# Mutations of a minibinder against a Paenibacillus DUF2513 domain-containing protein

The target was a DUF2513 domain-containing protein from Paenibacillus.

Target sequence: MKRNMDIVRDLLLLTESLGPEGEHPQKVPYKSSWIDGVDDIEFYYHVRILEEAGFISTYHLNREFDFDTNTAGPEKYYPVTLTWQGHEFLDSIRDNNSWEKVKNSLGKNLSTVPVAVLATVTTEMAKEWALKKLGLK

Starting binder sequence: NLSPSLQITPSMTRAERAIVRAKRESAEAEAAGMESEDALNYLLWYAQQVNGPMSPEEREEFLRRKRERRDRKRAAAQ

Modelled complex:
Amino acid sequence: MKRNMDIVRDLLLLTESLGPEGEHPQKVPYKSSWIDGVDDIEFYYHVRILEEAGFISTYHLNREFDFDTNTAGPEKYYPVTLTWQGHEFLDSIRDNNSWEKVKNSLGKNLSTVPVAVLATVTTEMAKEWALKKLGLK
Amino acid sequence: NLSPSLQITPSMTRAERAIVRAKRESAEAEAAGMESEDALNYLLWYAQQVNGPMSPEEREEFLRRKRERRDRKRAAAQ
């Protein structure tokens, strides 16, 4: 499955909005029903790769043994917080105008471009736009 | 930026709708007093990160509390 960078951005915005409850996870796990048009397989794929990339922190119940039923519980991810790296990346792609321009420019390549390159290009587009609005370019 | 009184509206983006749904479910979970099995399993996991592995006695007490909670839920559902 390829990365869908719109789902990545939605998950980062969503995780930021929930905010930390100190260092504890949220009381509700990530649910695919929160984001329209995304099935469970695609949704949890993106949650997993965001955690592996170090952009979000989660409490993950995969392979947690349920002592009451003597079985492994279902795979669940509970949001904890964005990491520092997650905040930096989200901030680089937050501006919707710059993000849409980058997506339109990259097209199919959006899912394969390294994240650092994507962040740099989106940030430069947002900076260019802001300088023009302020009359500095 | 969604206020607590916001409803999902047709003008919202996909991300904004997702935020409202997640916040409503979090508020509902808070109102219910965090009684989910997953919340109890999280508290066990967190305690083990801070305090180390549970003793056999602590594990038995944890399992007892989970069973009592389940039994109360079954009784309330009748």
């Amino acid at each position: 499955m390829k990365r869908n960078m719109d789902i990545v951005r939605d998950l980062l915005l969503l995780t930021e909005s929930l905010g930390p409850e100190g260092e504890h996870p949220q009381k509700v796990p990530y649910k695919s029903s929160w984001i329209d048009g995304v099935d469970d397989i695609e949704f949890y794929y993106h949650v997993r790769i965001l955690e592996e990339a170090g952009f979000i922190s989660t409490y993950h119940l995969n392979r947690e043994f349920d002592f009451d039923t003597n079985t492994a519980g279902p795979e669940k991810y509970y949001p904890v917080t964005l990491t520092w790296q997650g905040h930096e990346f989200l901030d680089s792609i937050r501006d919707n105008n710059s993000w849409e321009k980058v997506k339109n420019s990259l097209g199919k390549n959006l899912s394969t471009v390294p994240v650092a390159v994507l962040a740099t290009v989106t940030t430069e587009m947002a900076k260019e736009w802001a300088l023009k609005k302020l009359g500095l370019k | 930026n969604l206020s607590p009184s916001l409803q999902i509206t047709p003008s919202m983006t996909r991300a904004e709708r997702a935020i409202v749904r997640a916040k409503r479910e979090s508020a509902e979970a808070e109102a219910a007093g965090m009684e989910s099995e997953d919340a109890l399993n999280y508290l066990l996991w967190y305690a083990q990160q801070v305090n180390g592995p549970m003793s056999p006695e602590e594990r038995e007490e944890f399992l007892r509390r989970k069973r009592e909670r389940r039994d109360r839920k079954r009784a309330a559902a009748q």

All structures and mutational effects were obtained by computation, and none was measured experimentally.

## 1. A18→V

A18→V was flagged for a predicted loss of affinity. In the starting design, A18 in binder helix 1 lay against target W34 and I35, whereas the mutant could not be placed reliably on the target. Valine is branched close to the backbone and probably needed more room than this site offered. The starting design remained the working design.

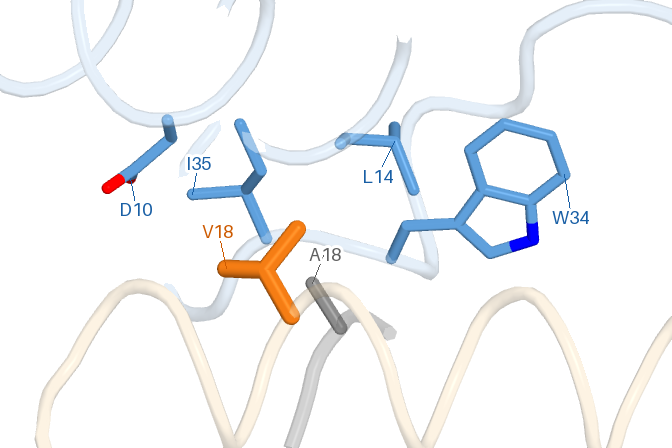
A18→V near target L14, W34 and I35, with the old side chain in gray, the new one in orange and target residues in blue. Only one of the repeated predictions is pictured each time, with dashes for its possible hydrogen bonds; the text follows the consensus of the predictions, so the two can differ.

## 2. R14→E and I19→R

There was reason to expect weaker binding from R14→E with I19→R. Binder R14 had formed a salt bridge with target D10 and rested on I35 and D36, while binder I19 had contacted target L14 and S17. No dependable complex was obtained. Glutamate facing acidic residues and arginine facing a leucine were both plausible mismatches, and the pair was discarded.

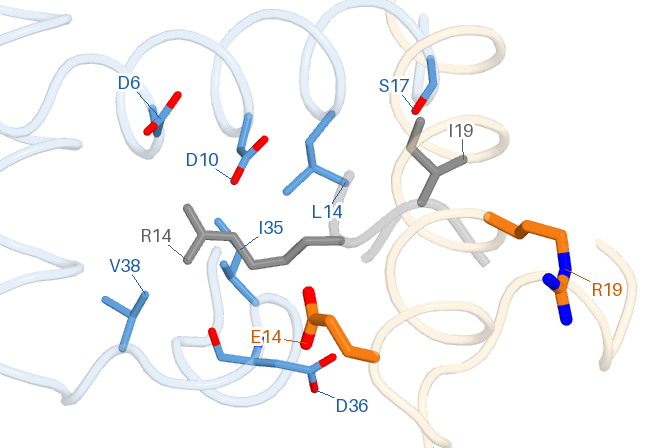
R14→E and I19→R overlaid on the earlier pose, near target D10, L14, S17 and D36.

## 3. R14→W and A15→V

With R14→W and A15→V introduced, predicted affinity fell. Binder R14 and A15 had both touched target D10, and the mutant's binding mode was uncertain. Tryptophan could not reproduce the charge pairing of arginine, and valine may have crowded the same aspartate. Neither mutation was kept.

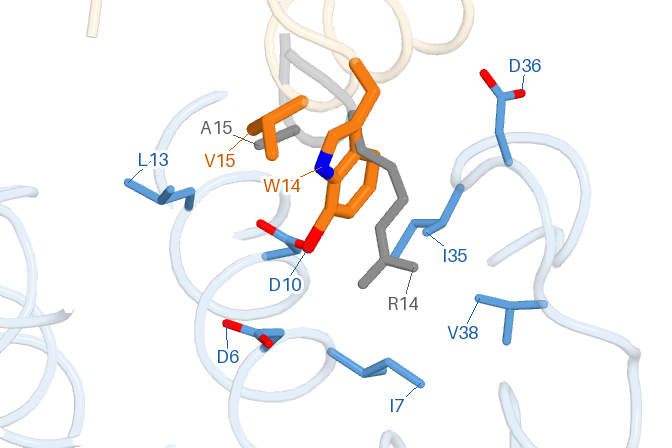
R14→W and A15→V near target D10, L13, I35 and D36.

## 4. R17→K and E25→Y

The combination of R17→K and E25→Y was marked as a predicted affinity loss. In helix 1, binder R17 had paired with target D36, and binder E25 had formed a salt bridge with target K31 and a hydrogen bond to W34. The mutant found no well-defined position. Lysine preserved the positive charge with a shorter reach, whereas tyrosine removed the acid facing K31. Either could have contributed, and both were dropped.

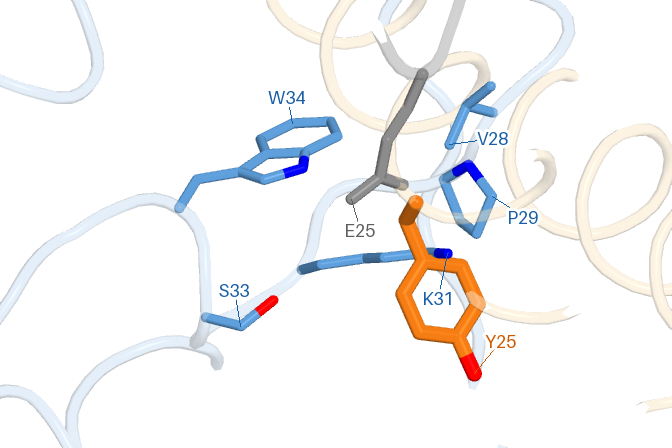
E25→Y overlaid on the earlier pose, near target V28, K31 and W34.

## 5. R14→Y and A18→N

R14→Y together with A18→N was expected to weaken binding. No reliable arrangement of the two chains emerged. Tyrosine removed the charge that had paired with target D10, while asparagine put a larger, polar group where alanine had met target W34 and I35. This was consistent with limited space at binder position 18, although the paired mutation prevented a firm assignment. The working design was unchanged.

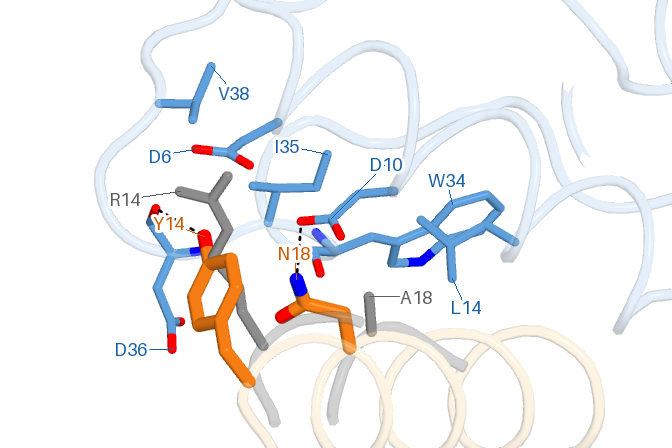
R14→Y and A18→N near target D10, W34, I35 and D36.

## 6. R14→Y and D38→H

On introduction of R14→Y and D38→H, computed affinity declined. D38, in binder helix 2, had contacted target L61, hydrogen-bonded to Y78 and formed a salt bridge with K76. The mutant could not be docked with confidence. It lacked the charges that had complemented target D10 and K76, which may have loosened both helices at once. It was set aside.

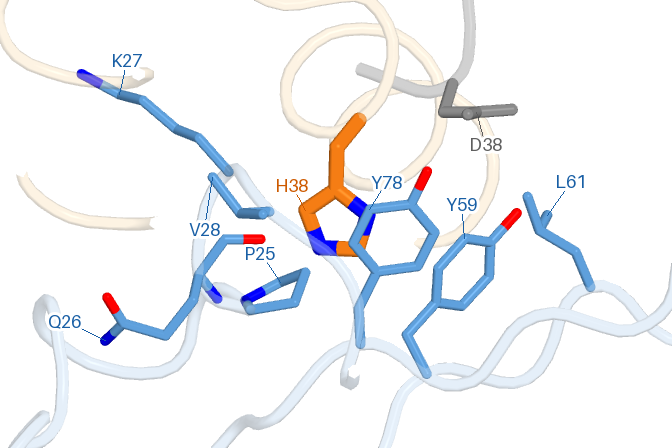
D38→H overlaid on the earlier pose, near target Y59, L61 and Y78.

## 7. A29→V and N41→D

A29→V with N41→D was flagged for a large predicted gain in affinity. Binder A29, in helix 1, had only grazed target V28, and valine now packed against it. Binder N41, in helix 2, had lain at the fringe of target Y59 and L61; aspartate contacted L61 and formed a salt bridge with K76. Binder D38 also gained contact with target P29, a salt bridge with K31 and a backbone hydrogen bond to Y78.

Filling a nonpolar gap and placing an acid near a lysine were both plausible benefits, but their shares could not be separated. This mutant became the working design.

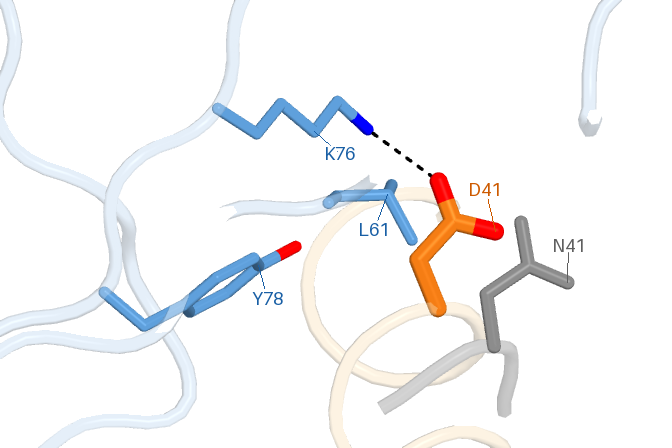
N41→D near target L61, K76 and Y78.

## 8. R17→E and D38→S

There were grounds to expect much weaker binding from R17→E with D38→S. Binder R17 had paired with target D36, and binder D38 with target K31 and K76. The mutant yielded no credible complex. Glutamate presumably turned attraction to D36 into repulsion, while serine offered the lysines no countercharge. Neither mutation was carried forward.

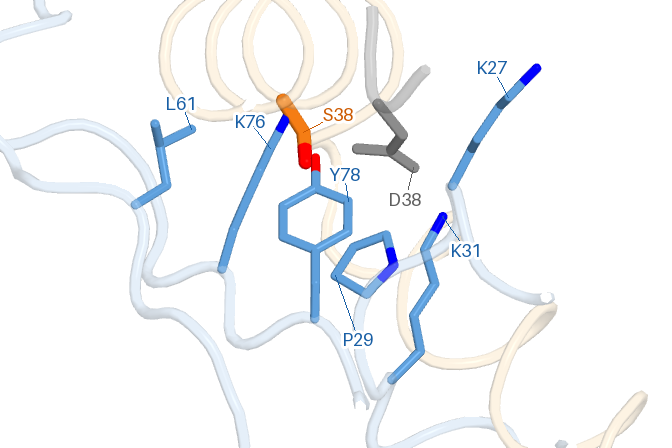
D38→S overlaid on the earlier pose, near target K31, K76 and Y78.

## 9. R21→A and K66→A

With R21→A and K66→A in place, predicted affinity rose. Binder R21, in helix 1, had packed on target W34, hydrogen-bonded to its backbone and paired with D36. Alanine retained only the packing. Binder position 66, in helix 3, had no persistent target contact before or after.

The binder shifted, gaining a hydrogen bond from its K23 to target S17 and a salt bridge from its E35 to target K27. Binder D38 returned to target L61 and gave up its recent contacts with P29, K31 and the Y78 backbone. Removing the long arginine may have allowed a better overall fit, although an indirect effect of K66→A could not be excluded. Both mutations entered the working design.

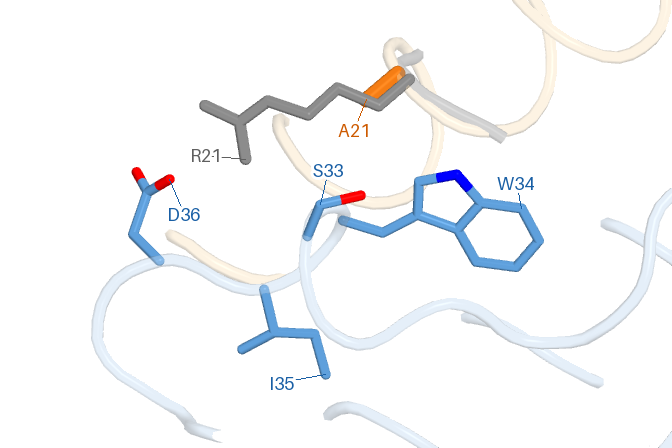
R21→A near target S33, W34, I35 and D36.

## 10. R14→F

R14→F registered as a predicted loss of affinity. Arginine had paired with target D10, contacted I35 and hydrogen-bonded to the D36 backbone; phenylalanine merely rested on D36. Binder A15, R17 and K23 also lost interactions with target D10, D36 and S17, respectively, although binder S26 gained a hydrogen bond to the target K27 backbone. This single mutation suggested that the acidic patch favored the charge and hydrogen-bond donors of arginine over an aromatic ring, in line with the earlier mutants at this position. R14 was retained.

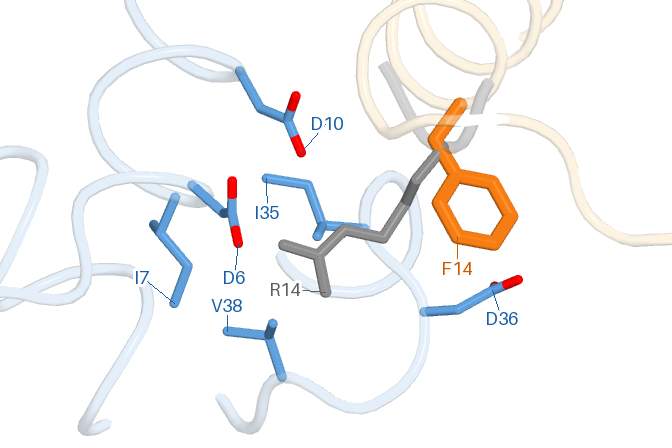
R14→F near target D10, I35 and D36.

## 11. S26→N

There was reason to expect that S26→N would strengthen binding. Serine, in binder helix 1, had hydrogen-bonded to target Q26. Asparagine kept that bond, packed against Q26 and V28, and added hydrogen bonds to the backbone of K27 and V28. Its longer amide side chain, which can both donate and accept, apparently suited the exposed backbone of this target loop.

Binder Y42 also gained contact with target Q26. Target K27 lost its salt bridge with binder E35, but was relieved of the nearby like charge of binder K73. The mutation was adopted into the working design.

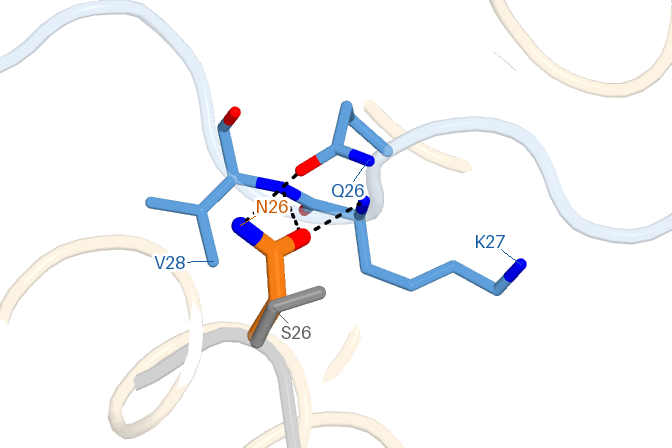
S26→N near target Q26, K27 and V28.

## 12. Y46→N

Once Y46→N was introduced, modelled affinity dropped. Tyrosine, in binder helix 2, had spanned target P20 and P25, whereas asparagine reached only P25. Binder N26 also lost its hydrogen bonds to target Q26 and the V28 backbone. Aromatic rings stack well on prolines, and the small amide probably gave this loop less support. Y46 was kept.

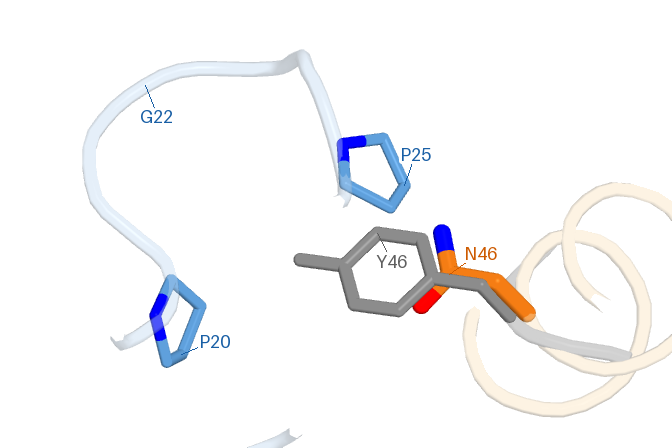
Y46→N near target P20, G22 and P25.

## 13. D41→Y and Y46→K

D41→Y with Y46→K was flagged for a large predicted affinity loss. By this stage binder D41 only brushed target Y59, and tyrosine in its place contacted L61 and K76. Lysine at binder position 46 made no lasting contact, leaving the packing on target P20 and P25 unreplaced. The binder moved, its K23 lost interactions with target S17 and L18, and its N26 lost the hydrogen bond to Q26. The new packing apparently did not offset these losses, and the mutant was rejected.

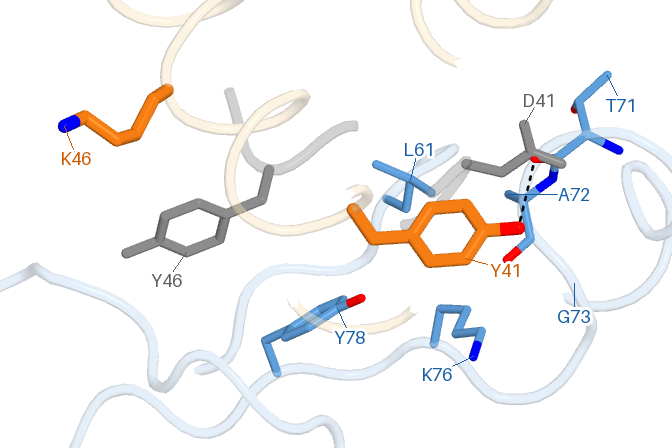
D41→Y and Y46→K near target L61, K76 and Y78, with the old binder overlaid on the new pose.

## 14. E25→F and N26→S

E25→F combined with N26→S was expected to weaken binding greatly. Binder E25 had engaged target V28, K31 and W34, and binder N26 had held the target loop from Q26 to V28. The mutant had no reliably defined bound position. Because serine had supported a complex in the otherwise identical design from mutant 9, suspicion fell mainly on phenylalanine, which could neither pair with K31 nor form the hydrogen bond to W34. Both mutations were discarded.

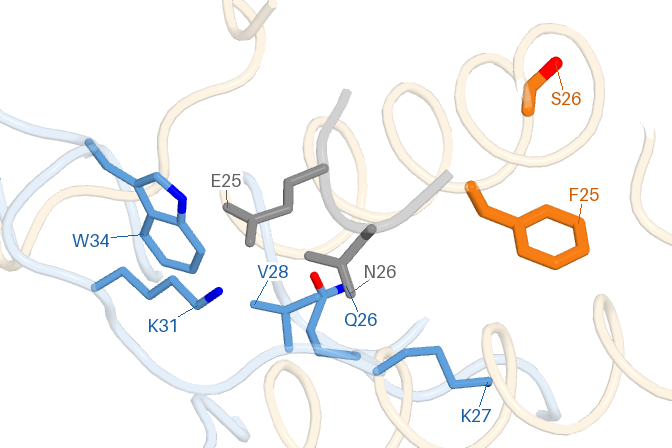
E25→F and N26→S overlaid on the earlier pose, near target Q26, V28, K31 and W34.

## 15. Y46→W and R69→E

With Y46→W and R69→E introduced, computed affinity decreased. Tryptophan contacted target H24 instead of P20 and P25, while binder position 69, in helix 3, stayed out of regular contact. Binder A18 and D41 gained packing on target I35 and L61, respectively, but binder K23 lost its interactions with target S17 and L18. The larger ring may have fitted the prolines poorly, though the charge reversal could also have acted indirectly. The working design stood.

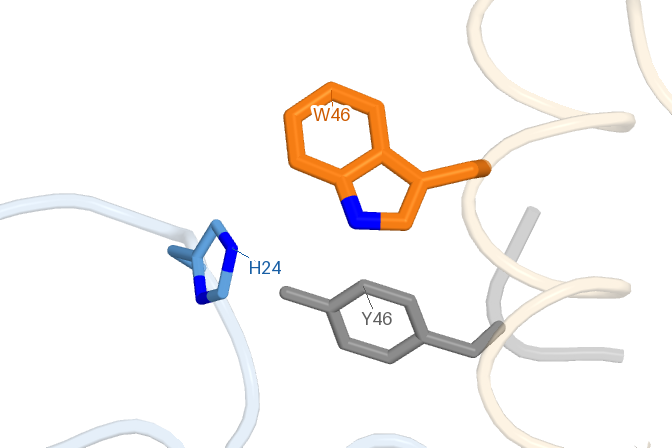
Y46→W near target H24, with the old binder overlaid on the new pose.

## 16. D41→F and W45→N

D41→F with W45→N was marked as a large predicted loss of affinity. Phenylalanine found no consistent partner where aspartate had skimmed target Y59. Binder W45, in helix 2, had covered target Y59 and V80; asparagine hydrogen-bonded to Y59 and touched Y59 and L61, but left V80. Binder A18 gained contact with target I35, while binder K23 lost target S17 and L18 and binder N26 lost its packing on Q26. The hydrogen bond was probably a poor exchange for broad nonpolar coverage, although neither mutation was tested alone. Neither was kept.

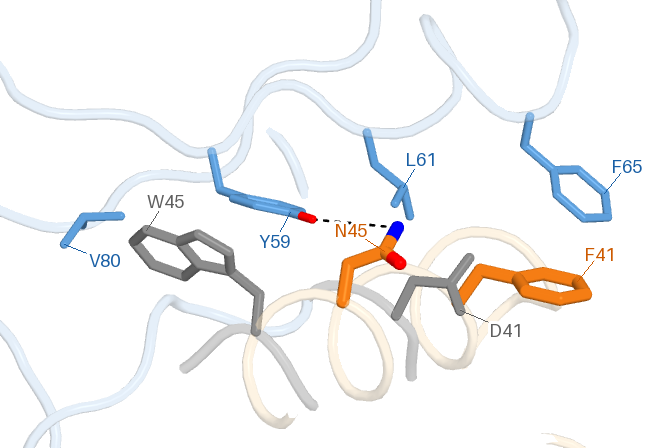
W45→N and D41→F near target Y59, L61 and V80.

## 17. A22→L and D38→L

There was reason to expect far weaker binding from A22→L with D38→L. Binder A22, in helix 1, had nestled against target L18 and W34. Binder D38 had contacted target L61 and Y78 and formed salt bridges with R63 and K76. No trustworthy complex was modelled. Leucine may have overfilled the first site and left the basic residues at the second without a partner. The pair was not adopted.

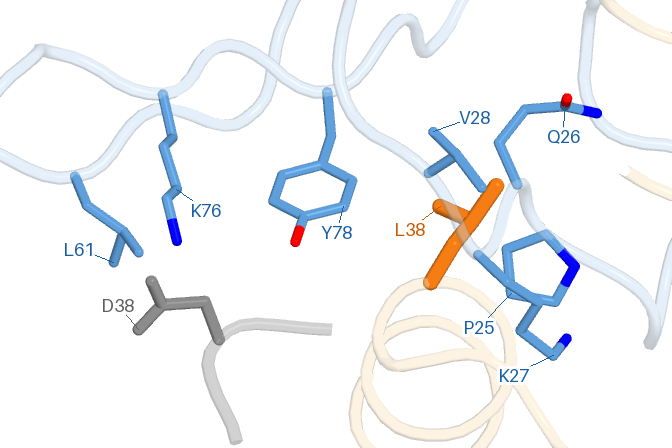
D38→L overlaid on the earlier pose, near target L61, K76 and Y78.

## Final design and target preferences

The best design was mutant 11, which carried R21→A, S26→N, A29→V, N41→D and K66→A. Its interface was modelled with confidence, and its predicted binding was far stronger than that of the starting design.

Final binder sequence: NLSPSLQITPSMTRAERAIVAAKRENAEVEAAGMESEDALDYLLWYAQQVNGPMSPEEREEFLRRARERRDRKRAAAQ

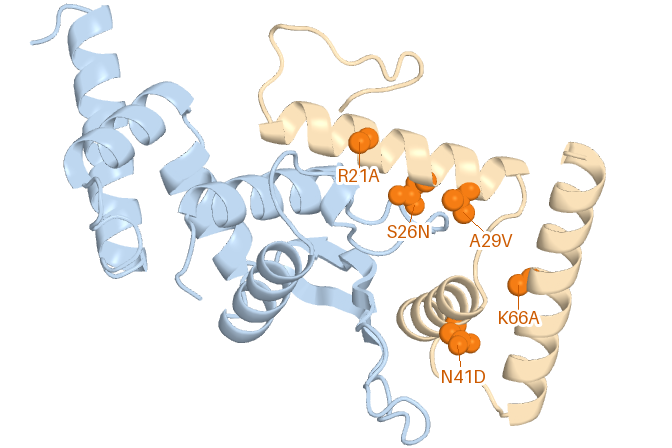
The final complex, with the target in pale blue, the binder in pale orange and side chains that differ from the start as orange spheres.

In binder helix 1, the predictions favored positive charges at R14 and R17 facing target D10 and D36, small side chains at A18, A21 and A22 against target W34, and nonpolar I19 against target L14. Further along, they favored acidic E25 for target K31 and W34, an amide at N26 for the backbone of target K27 and V28, and V29 against target V28.

In helix 2, they favored acidic D38 near target R63 and K76, with W45 covering target Y59 and V80 and Y46 spanning P20 and P25. Binder Y42 made extensive contacts between these patches but was never varied. D41 arrived with the largest gain yet ended with little direct contact, so its role remained uncertain.

The predictions argued against removing the charges at binder positions 14, 25 and 38, enlarging the alanines at 15, 18 and 22, placing aromatic rings at 41, or replacing W45 or Y46. Evidence was most direct for positions 14, 18, 26 and 46, which were mutated singly; the other preferences were inferred from paired mutations.